The binder covered a largely helical surface on a bacterial PIN domain-containing protein. Leucine, isoleucine, valine and tryptophan side chains gave this surface a nonpolar middle, bordered by loops bearing prolines and charged residues. All structures and binding effects described here were predicted by a model, not measured in experiments.

Target sequence: MKLQAIMDTGPLVAALSEADKYHTWVIQPLATFQPPLLTSEAVLSETCFLLWKRRATLPIAVLFCWLNQGTIALPFHLHSETAVIGQWMKNYANVPMSLADAGLVRMSEQYPNQVILTLDGDFHIYRKPGRQIIPVIMP

Starting binder sequence: MSEEESEEERKERRKKMVRQLLKANLQLYGALDKFIEELEKELEKNPGDGEYAEGLKDLIESLKKIAEKVAKRIARYLKILRE

In silico complex, binder last:
């Protein structure tokens, strides 16, 4: 069974922008994972901000093309998770854990056959309930 | 003489090829994105309505249309791999 990927902001920006330092690196895992790619609206918000800051209008259009085609799925719904997310962000305030990070950790808990694709070493700090290690792939 | 390929073997061979095509099209997208960005920077250095600026605008628009087709092809390959 091939693993599905939960996409963090860094790799998503890298996939959409050739100028990103990790663009070449991200191509191989993207071609290997079982679709759809999973992420959250918090990650999309961060991604759009970073792409816009780089004046990258084509990458944003492509992102929305992939969303429209069902290539990227958004299974995380913050409205139904507010208590858990709020508590985790409090527990990891010293890191700190962003809203995007918390959502991805929650998705990793809900979807056990998945790996988080990230550039952020902080995912080695976070734990799922029962202090389980979160599977990640990094450059 | 060739041996007949089972339906499952044919499906896996097709998926392997689609992954190769997906990788190639991701690389092609990157090349287009790079080139479009370079042209947009060049256009910023040459504001105006002269032939050079108009030519850059036309090329950028054409390349963006090609890049959008590549993005849709990537999405198609990902849909095939999902099955």
């Amino acid at each position: 069974m091939k693993l599905q990927a939960i996409m963090d902001t860094g790799p998503l920006v890298a996939a959409l922008s050739e100028a990103d330092k990790y663009h070449t690196w991200v191509i191989q895992p993207l071609a290997t994972f079982q679709p759809p790619l999973l992420t959250s609206e918090a990650v999309l918000s961060e991604t759009c901000f970073l792409l816009w800051k780089r004046r990258a209008t084509l990458p944003i259009a492509v992102l929305f093309c992939w969303l429209n085609q069902g290539t990227i799925a958004l299974p995380f719904h913050l409205h139904s998770e507010t208590a858990v997310i709020g508590q985790w962000m409090k527990n990891y305030a010293n890191v700190p854990m962003s809203l995007a990070d918390a959502g991805l950790v929650r998705m990793s808990e809900q979807y056990p056959n998945q790996v988080i694709l990230t550039l952020d070493g902080d995912f080695h700090i976070y734990r799922k309930p029962g202090r389980q290690i979160i599977p990640v792939i990094m450059p | 003489m060739s041996e007949e390929e089972s339906e499952e073997e044919r499906k896996e061979r097709r998926k392997k090829m689609v992954r190769q095509l997906l990788k190639a099209n991701l690389q092609l997208y990157g090349a287009l994105d790079k080139f479009i960005e370079e042209l947009e920077k060049e256009l910023e250095k040459n504001p105006g309505d002269g032939e050079y600026a108009e030519g850059l605008k036309d090329l950028i628009e054409s390349l963006k249309k090609i890049a959008e087709k590549v993005a849709k092809r990537i999405a198609r390959y990902l849909k095939i791999l999902r099955e």

The binder, an 83-residue miniprotein, laid two helices on this surface. From the first, L22, L26 and Y29 reached target residues including A31, I27 and L16. The second ran past target V62 and W66 toward the loop at P35.

The first trial made R82K, at the end of the binder's second helix, and predicted binding was much weaker. The arginine had rested against target P35 and P36 and formed hydrogen bonds with Q34 and the backbone of G70. With lysine, the model could not place the binder reliably. Since the charge was unchanged, arginine's reach and flat guanidinium group probably mattered.

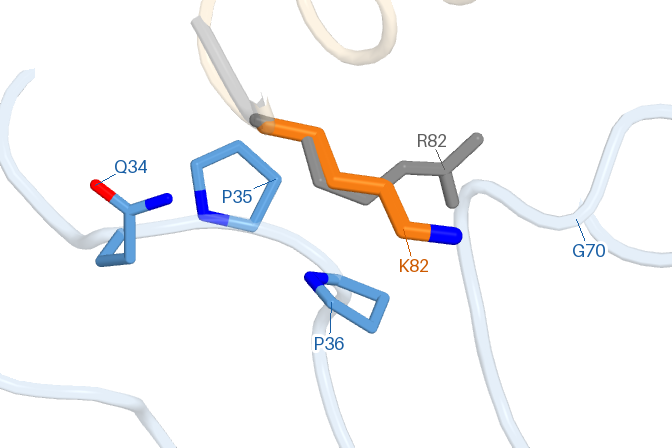
Binder mutation R82K near target Q34, P35, P36 and G70, with the old side chain gray, the new one orange and target residues blue. The close-ups each come from a single predicted structure, whose polar contacts are dashed; a bond that most other predictions lack is treated as absent in the text.

K23L, in the first helix, left predicted binding essentially unchanged. Leucine gave up a hydrogen bond to target Q28 and instead lay against I27, Q28 and A31, while binder Q27 lost touch with target I27. The gains and losses apparently balanced, and the starting design was kept.

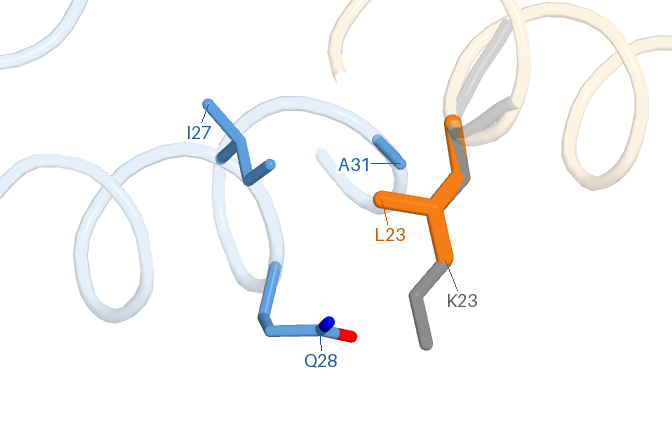
K23L beside target I27, Q28 and A31.

Together, A75S and L81M in the second helix ranked lower. Serine kept alanine's contact with target Q69 and added a hydrogen bond to T71. Methionine, however, lost leucine's packing on target P35 and its backbone hydrogen bond to Q34. Several first-helix contacts also disappeared, so one new polar bond may have been too little compensation.

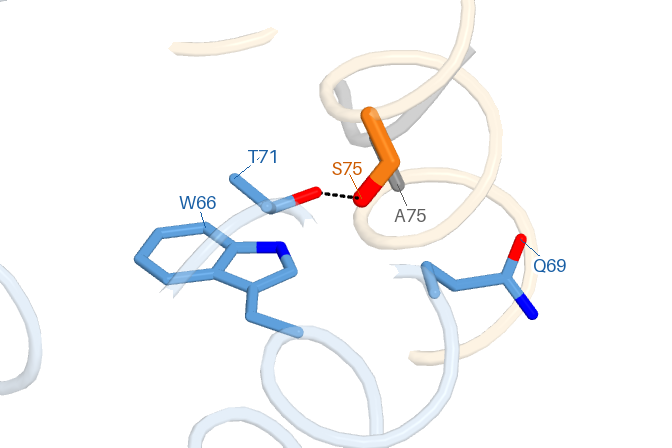
A75S with target W66, Q69 and T71.

The next trial combined R19N and K34R in the first helix, and predicted binding was reduced. R19 had hydrogen-bonded to the backbone of target A31 and T32, despite the like charge of K2 nearby. The shorter asparagine only grazed A31, while R34 met target E18 as lysine had. Lost reach at position 19 was a plausible cause, though the two effects were not separated.

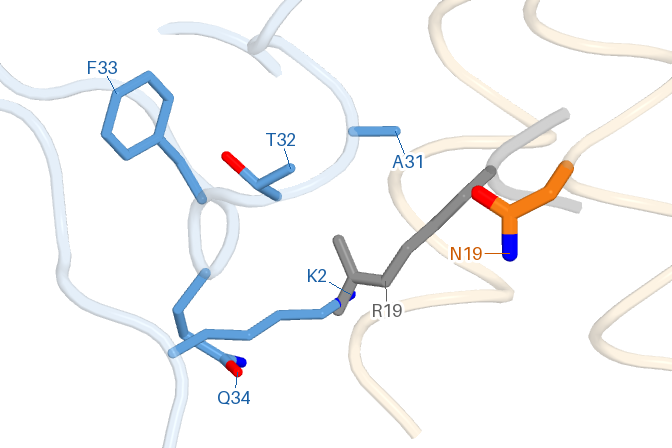
R19N near target K2, A31, T32, F33 and Q34.

G30R, also in the first helix, was expected to hurt binding severely. The glycine had made only glancing contact with target E18 and H23, yet the arginine variant had no dependable bound arrangement. Glycine's lack of a side chain may have been what let the helix approach the target.

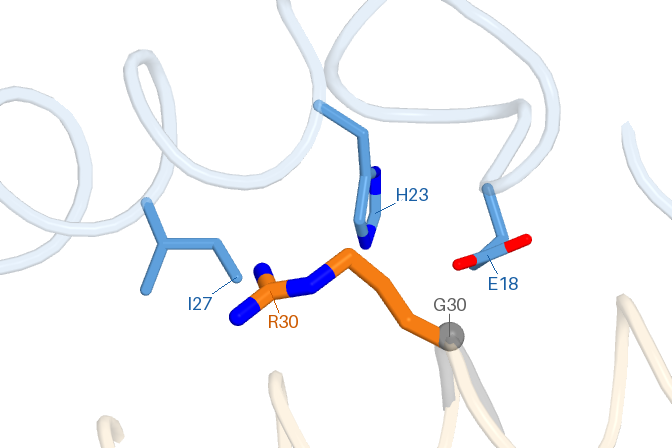
G30R, laid onto the earlier design's pose, with target E18, H23 and I27.

A trial of L22Y with E44W ranked far lower. In the first helix, L22 had sat against target A31 and E44 had formed a salt bridge with target R55. With two bulky aromatics in their place, the binder's position became uncertain. Crowding, the missing negative charge or both could have been responsible.

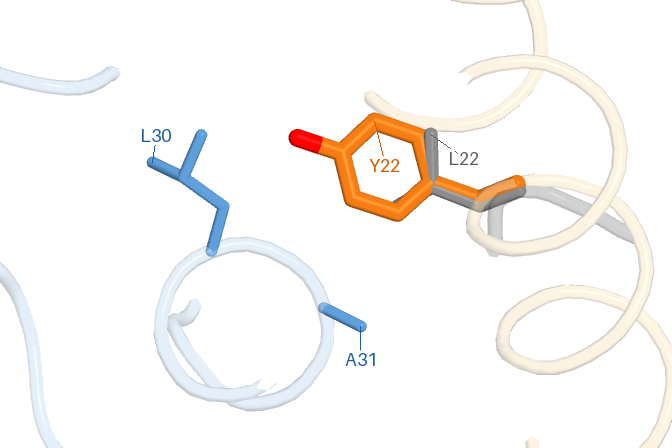
L22Y next to target L30 and A31.

When R19N was paired with K34H, predicted binding was weaker. Asparagine again lost the hydrogen bonds to the target backbone, and histidine scarcely reached target E18. Both R19N variants had now fallen behind, which pointed toward the shared mutation without isolating it.

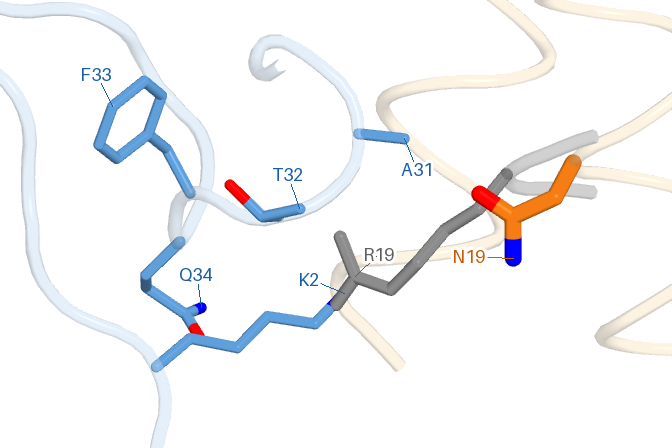
R19N with target K2, A31, T32, F33 and Q34.

L78F, in the second helix, improved predicted binding. Like leucine, phenylalanine packed against target P35 and T71, although binder Q27 lost its contact with target I27 and binder L81 its backbone bond to target Q34. The larger ring probably filled the space better, and aromatic rings often sit well against proline. This became the best design so far and the basis for the next trial.

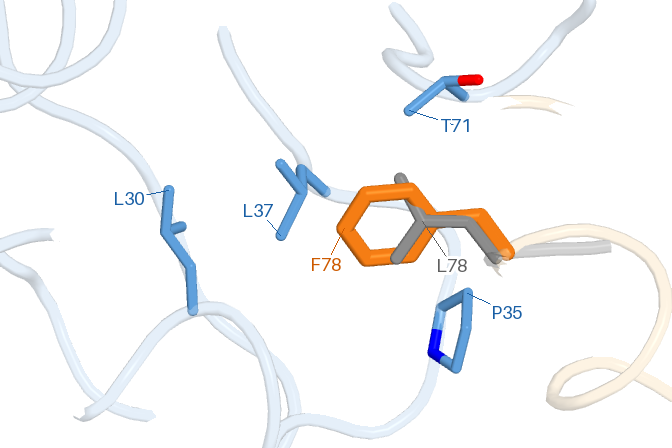
L78F among target L30, P35, L37 and T71.

Adding K34L and K64P gave a design that ranked lower. Leucine still touched target E18 but offered it no opposite charge. In the second helix, K64 had by now formed a hydrogen bond to target T57, whereas proline only brushed L58. Proline also lacks the backbone hydrogen that a helix needs, so it may have distorted the binder.

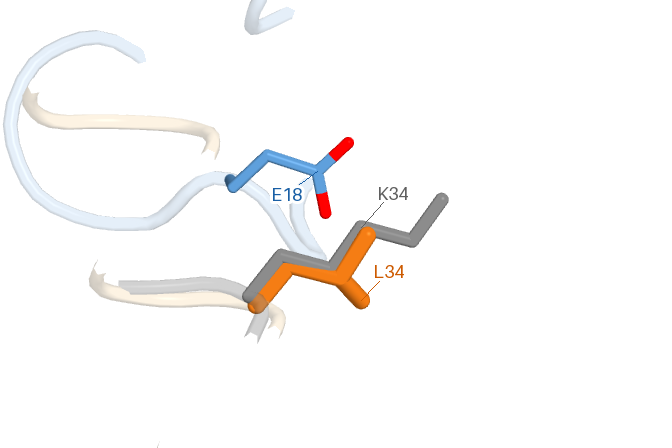
K34L beside target E18.

With Y29F and G30S, predicted binding was much reduced. Y29 had hydrogen-bonded to the backbone of target L16 while nestling against L16, L58 and V62. The pair removed its hydroxyl and put a side chain on the neighboring glycine position. No trustworthy complex emerged, and either mutation could have been the cause.

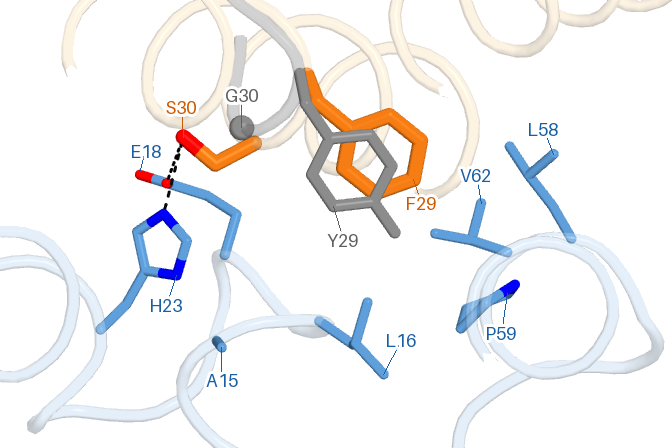
Y29F and G30S with target A15, L16, E18, H23, L58, P59 and V62.

K23N ranked about level with the best design so far and was not kept. Asparagine lost the hydrogen bond to target Q28 and lay only loosely near I27, Q28 and A31, while binder F78 picked up target L30. As with leucine at this position, the lysine's bond appeared dispensable.

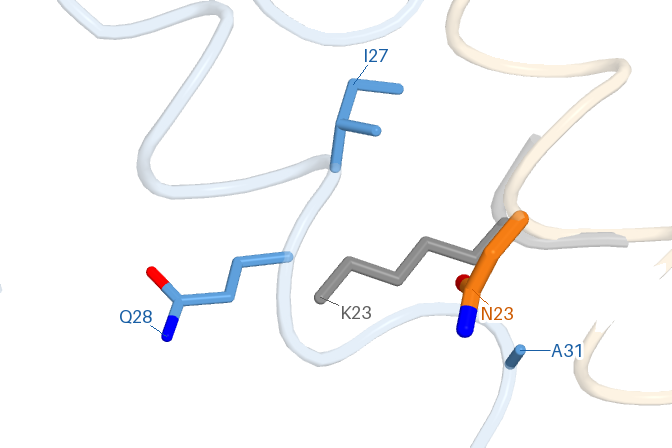
K23N near target I27, Q28 and A31.

The pair L26D and A71V was expected to hurt binding greatly. L26 had packed against target I27, and A71, in the second helix, had sat close to V62 with a backbone hydrogen bond to W66. The variant could not be positioned with confidence. A charge against a nonpolar patch and a branched side chain in a tight space were both plausible liabilities.

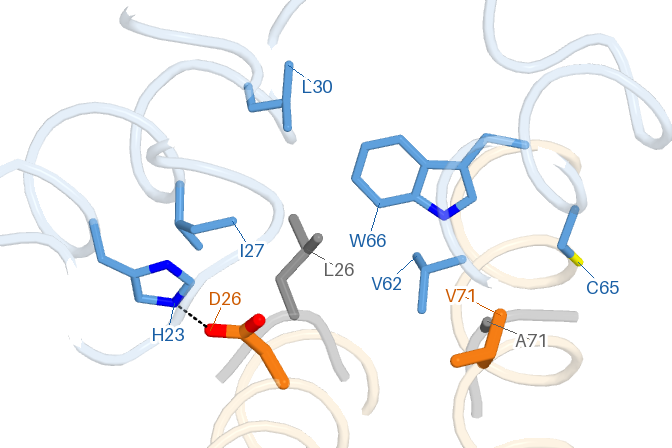
L26D and A71V with target H23, I27, L30, V62, C65 and W66.

D33I, in the first helix, made no clear difference to predicted binding. Isoleucine exchanged a hydrogen bond to the backbone of target E18 for packing on S17 and L58. Neighboring contacts shifted too, with binder Y29 leaving target L58. The site seemed to accept either chemistry, and aspartate was retained.

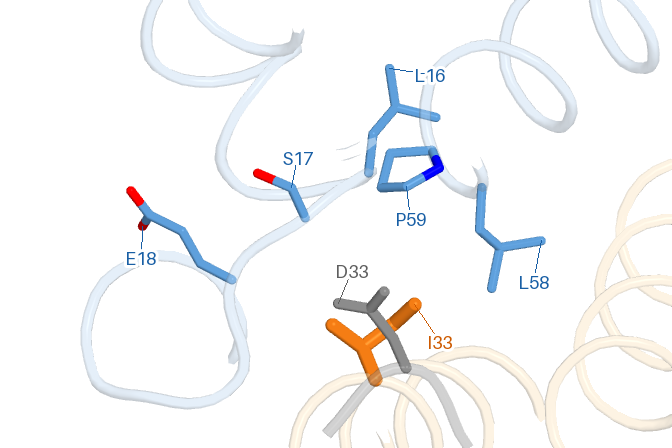
D33I with target L16, S17, E18, L58 and P59.

Predicted binding was far weaker after G30E and I74V. Glutamate put a negative charge near target E18, and valine shortened a second-helix side chain that had leaned on W66. The model found no convincing placement. Every replacement of G30 had now fared badly, consistent with a lack of room, although only G30R had been tried alone.

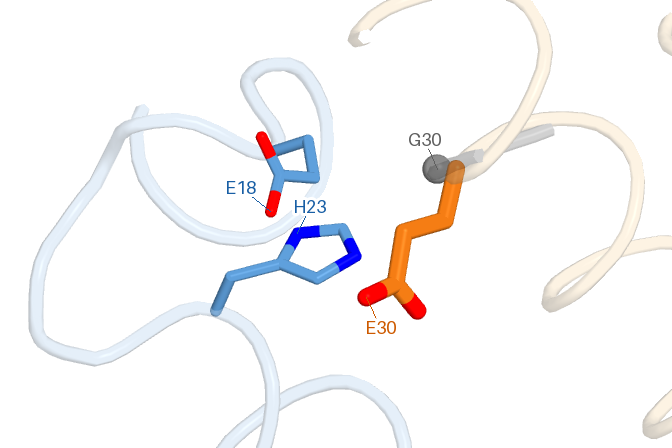
G30E near target E18 and H23.

Next came K23L with E40K, and predicted binding was stronger. Leucine rested on target I27 and Q28. Farther along the first helix, E40 had lacked a steady partner, but lysine hydrogen-bonded to the backbone of target R55. The earlier neutral result for K23L suggested that E40K contributed, though it was never tried alone. Both mutations were carried forward.

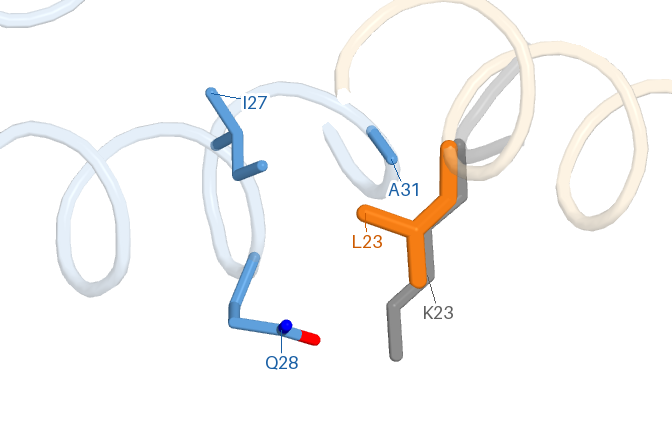
K23L against target I27, Q28 and A31.

The design ranked higher again with I36V and E68M. In the first helix, valine only skimmed target L58, as isoleucine had. In the second, glutamate had hardly touched target L58 and A61, whereas methionine settled against A61, V62 and C65. A flexible nonpolar side chain plausibly suited this patch, although the gain belonged to the pair. Both entered the best design so far.

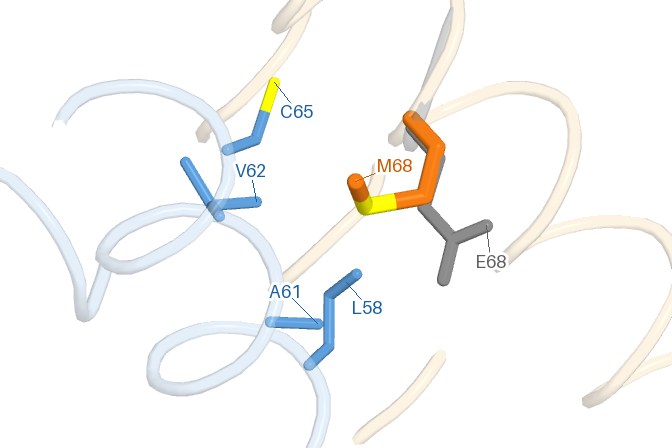
E68M with target L58, A61, V62 and C65.

Combining Y29F with A71N sharply reduced predicted binding. Phenylalanine kept the packing on target L16, L58 and V62 but could not hydrogen-bond to the L16 backbone. Asparagine stayed against target V62 and hydrogen-bonded to W66, while binder M68 lost target C65 and binder F78 lost target L37. The missing hydroxyl or the extra bulk at position 71 may have outweighed new contacts elsewhere.

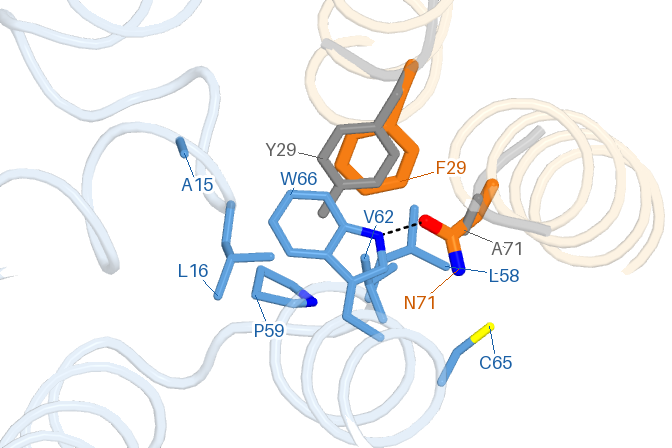
Y29F and A71N with target A15, L16, L58, P59, V62, C65 and W66.

E37R and K64E together left predicted binding about the same. E37, in the first helix, had lain loosely by target R55 and A56, while arginine formed a salt bridge with E18 and touched A19. Glutamate at position 64 lost the hydrogen bond to target T57, which binder K40 took up in place of its bond to R55. These exchanges seemed to cancel, and neither mutation was kept.

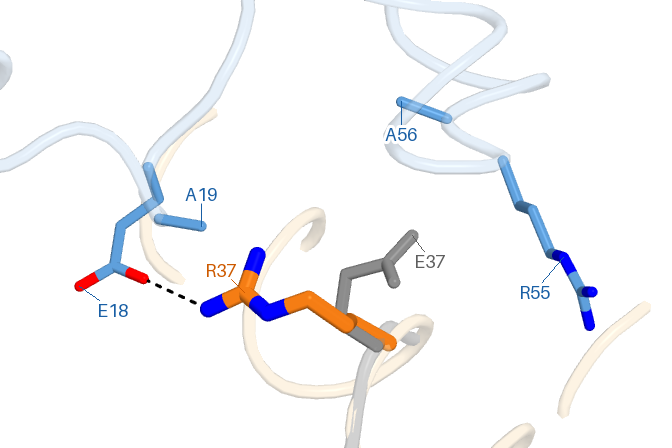
E37R with target E18, A19, R55 and A56.

The best design overall therefore carried K23L, I36V, E40K, E68M and L78F. It ranked far higher than the starting design, and its interface was predicted with confidence.

Final binder sequence: MSEEESEEERKERRKKMVRQLLLANLQLYGALDKFVEELKKELEKNPGDGEYAEGLKDLIESLKKIAMKVAKRIARYFKILRE

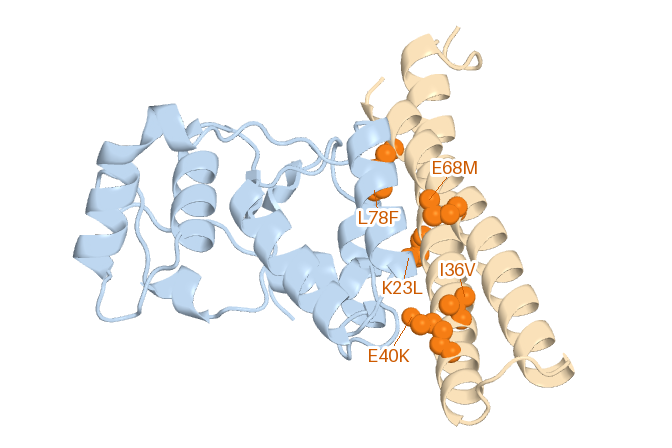
The whole final complex, with the target pale blue, the binder pale orange and side chains that differ from the start as orange spheres.

For this target, the predictions favored nonpolar packing along both binder helices: phenylalanine at 78 against target P35, L37 and T71, methionine at 68 against A61, V62 and C65, and leucines at 22 and 26 against A31, I27 and L30. They favored keeping glycine at binder position 30 and, less certainly, alanine at 71 and isoleucine at 74 beside target W66. The preferred polar residues were arginine at 82 by the target's proline loop, and arginine at 19, tyrosine at 29 and lysine at 40, each bonded to target backbone. Binder positions 23 and 33 accepted polar or nonpolar side chains.

The clearest changes to avoid were lysine at 82 and arginine at 30. Results from paired mutations also argued against shortening R19, removing the Y29 hydroxyl, enlarging G30 or A71, placing a charge at 26 or putting proline in the second helix.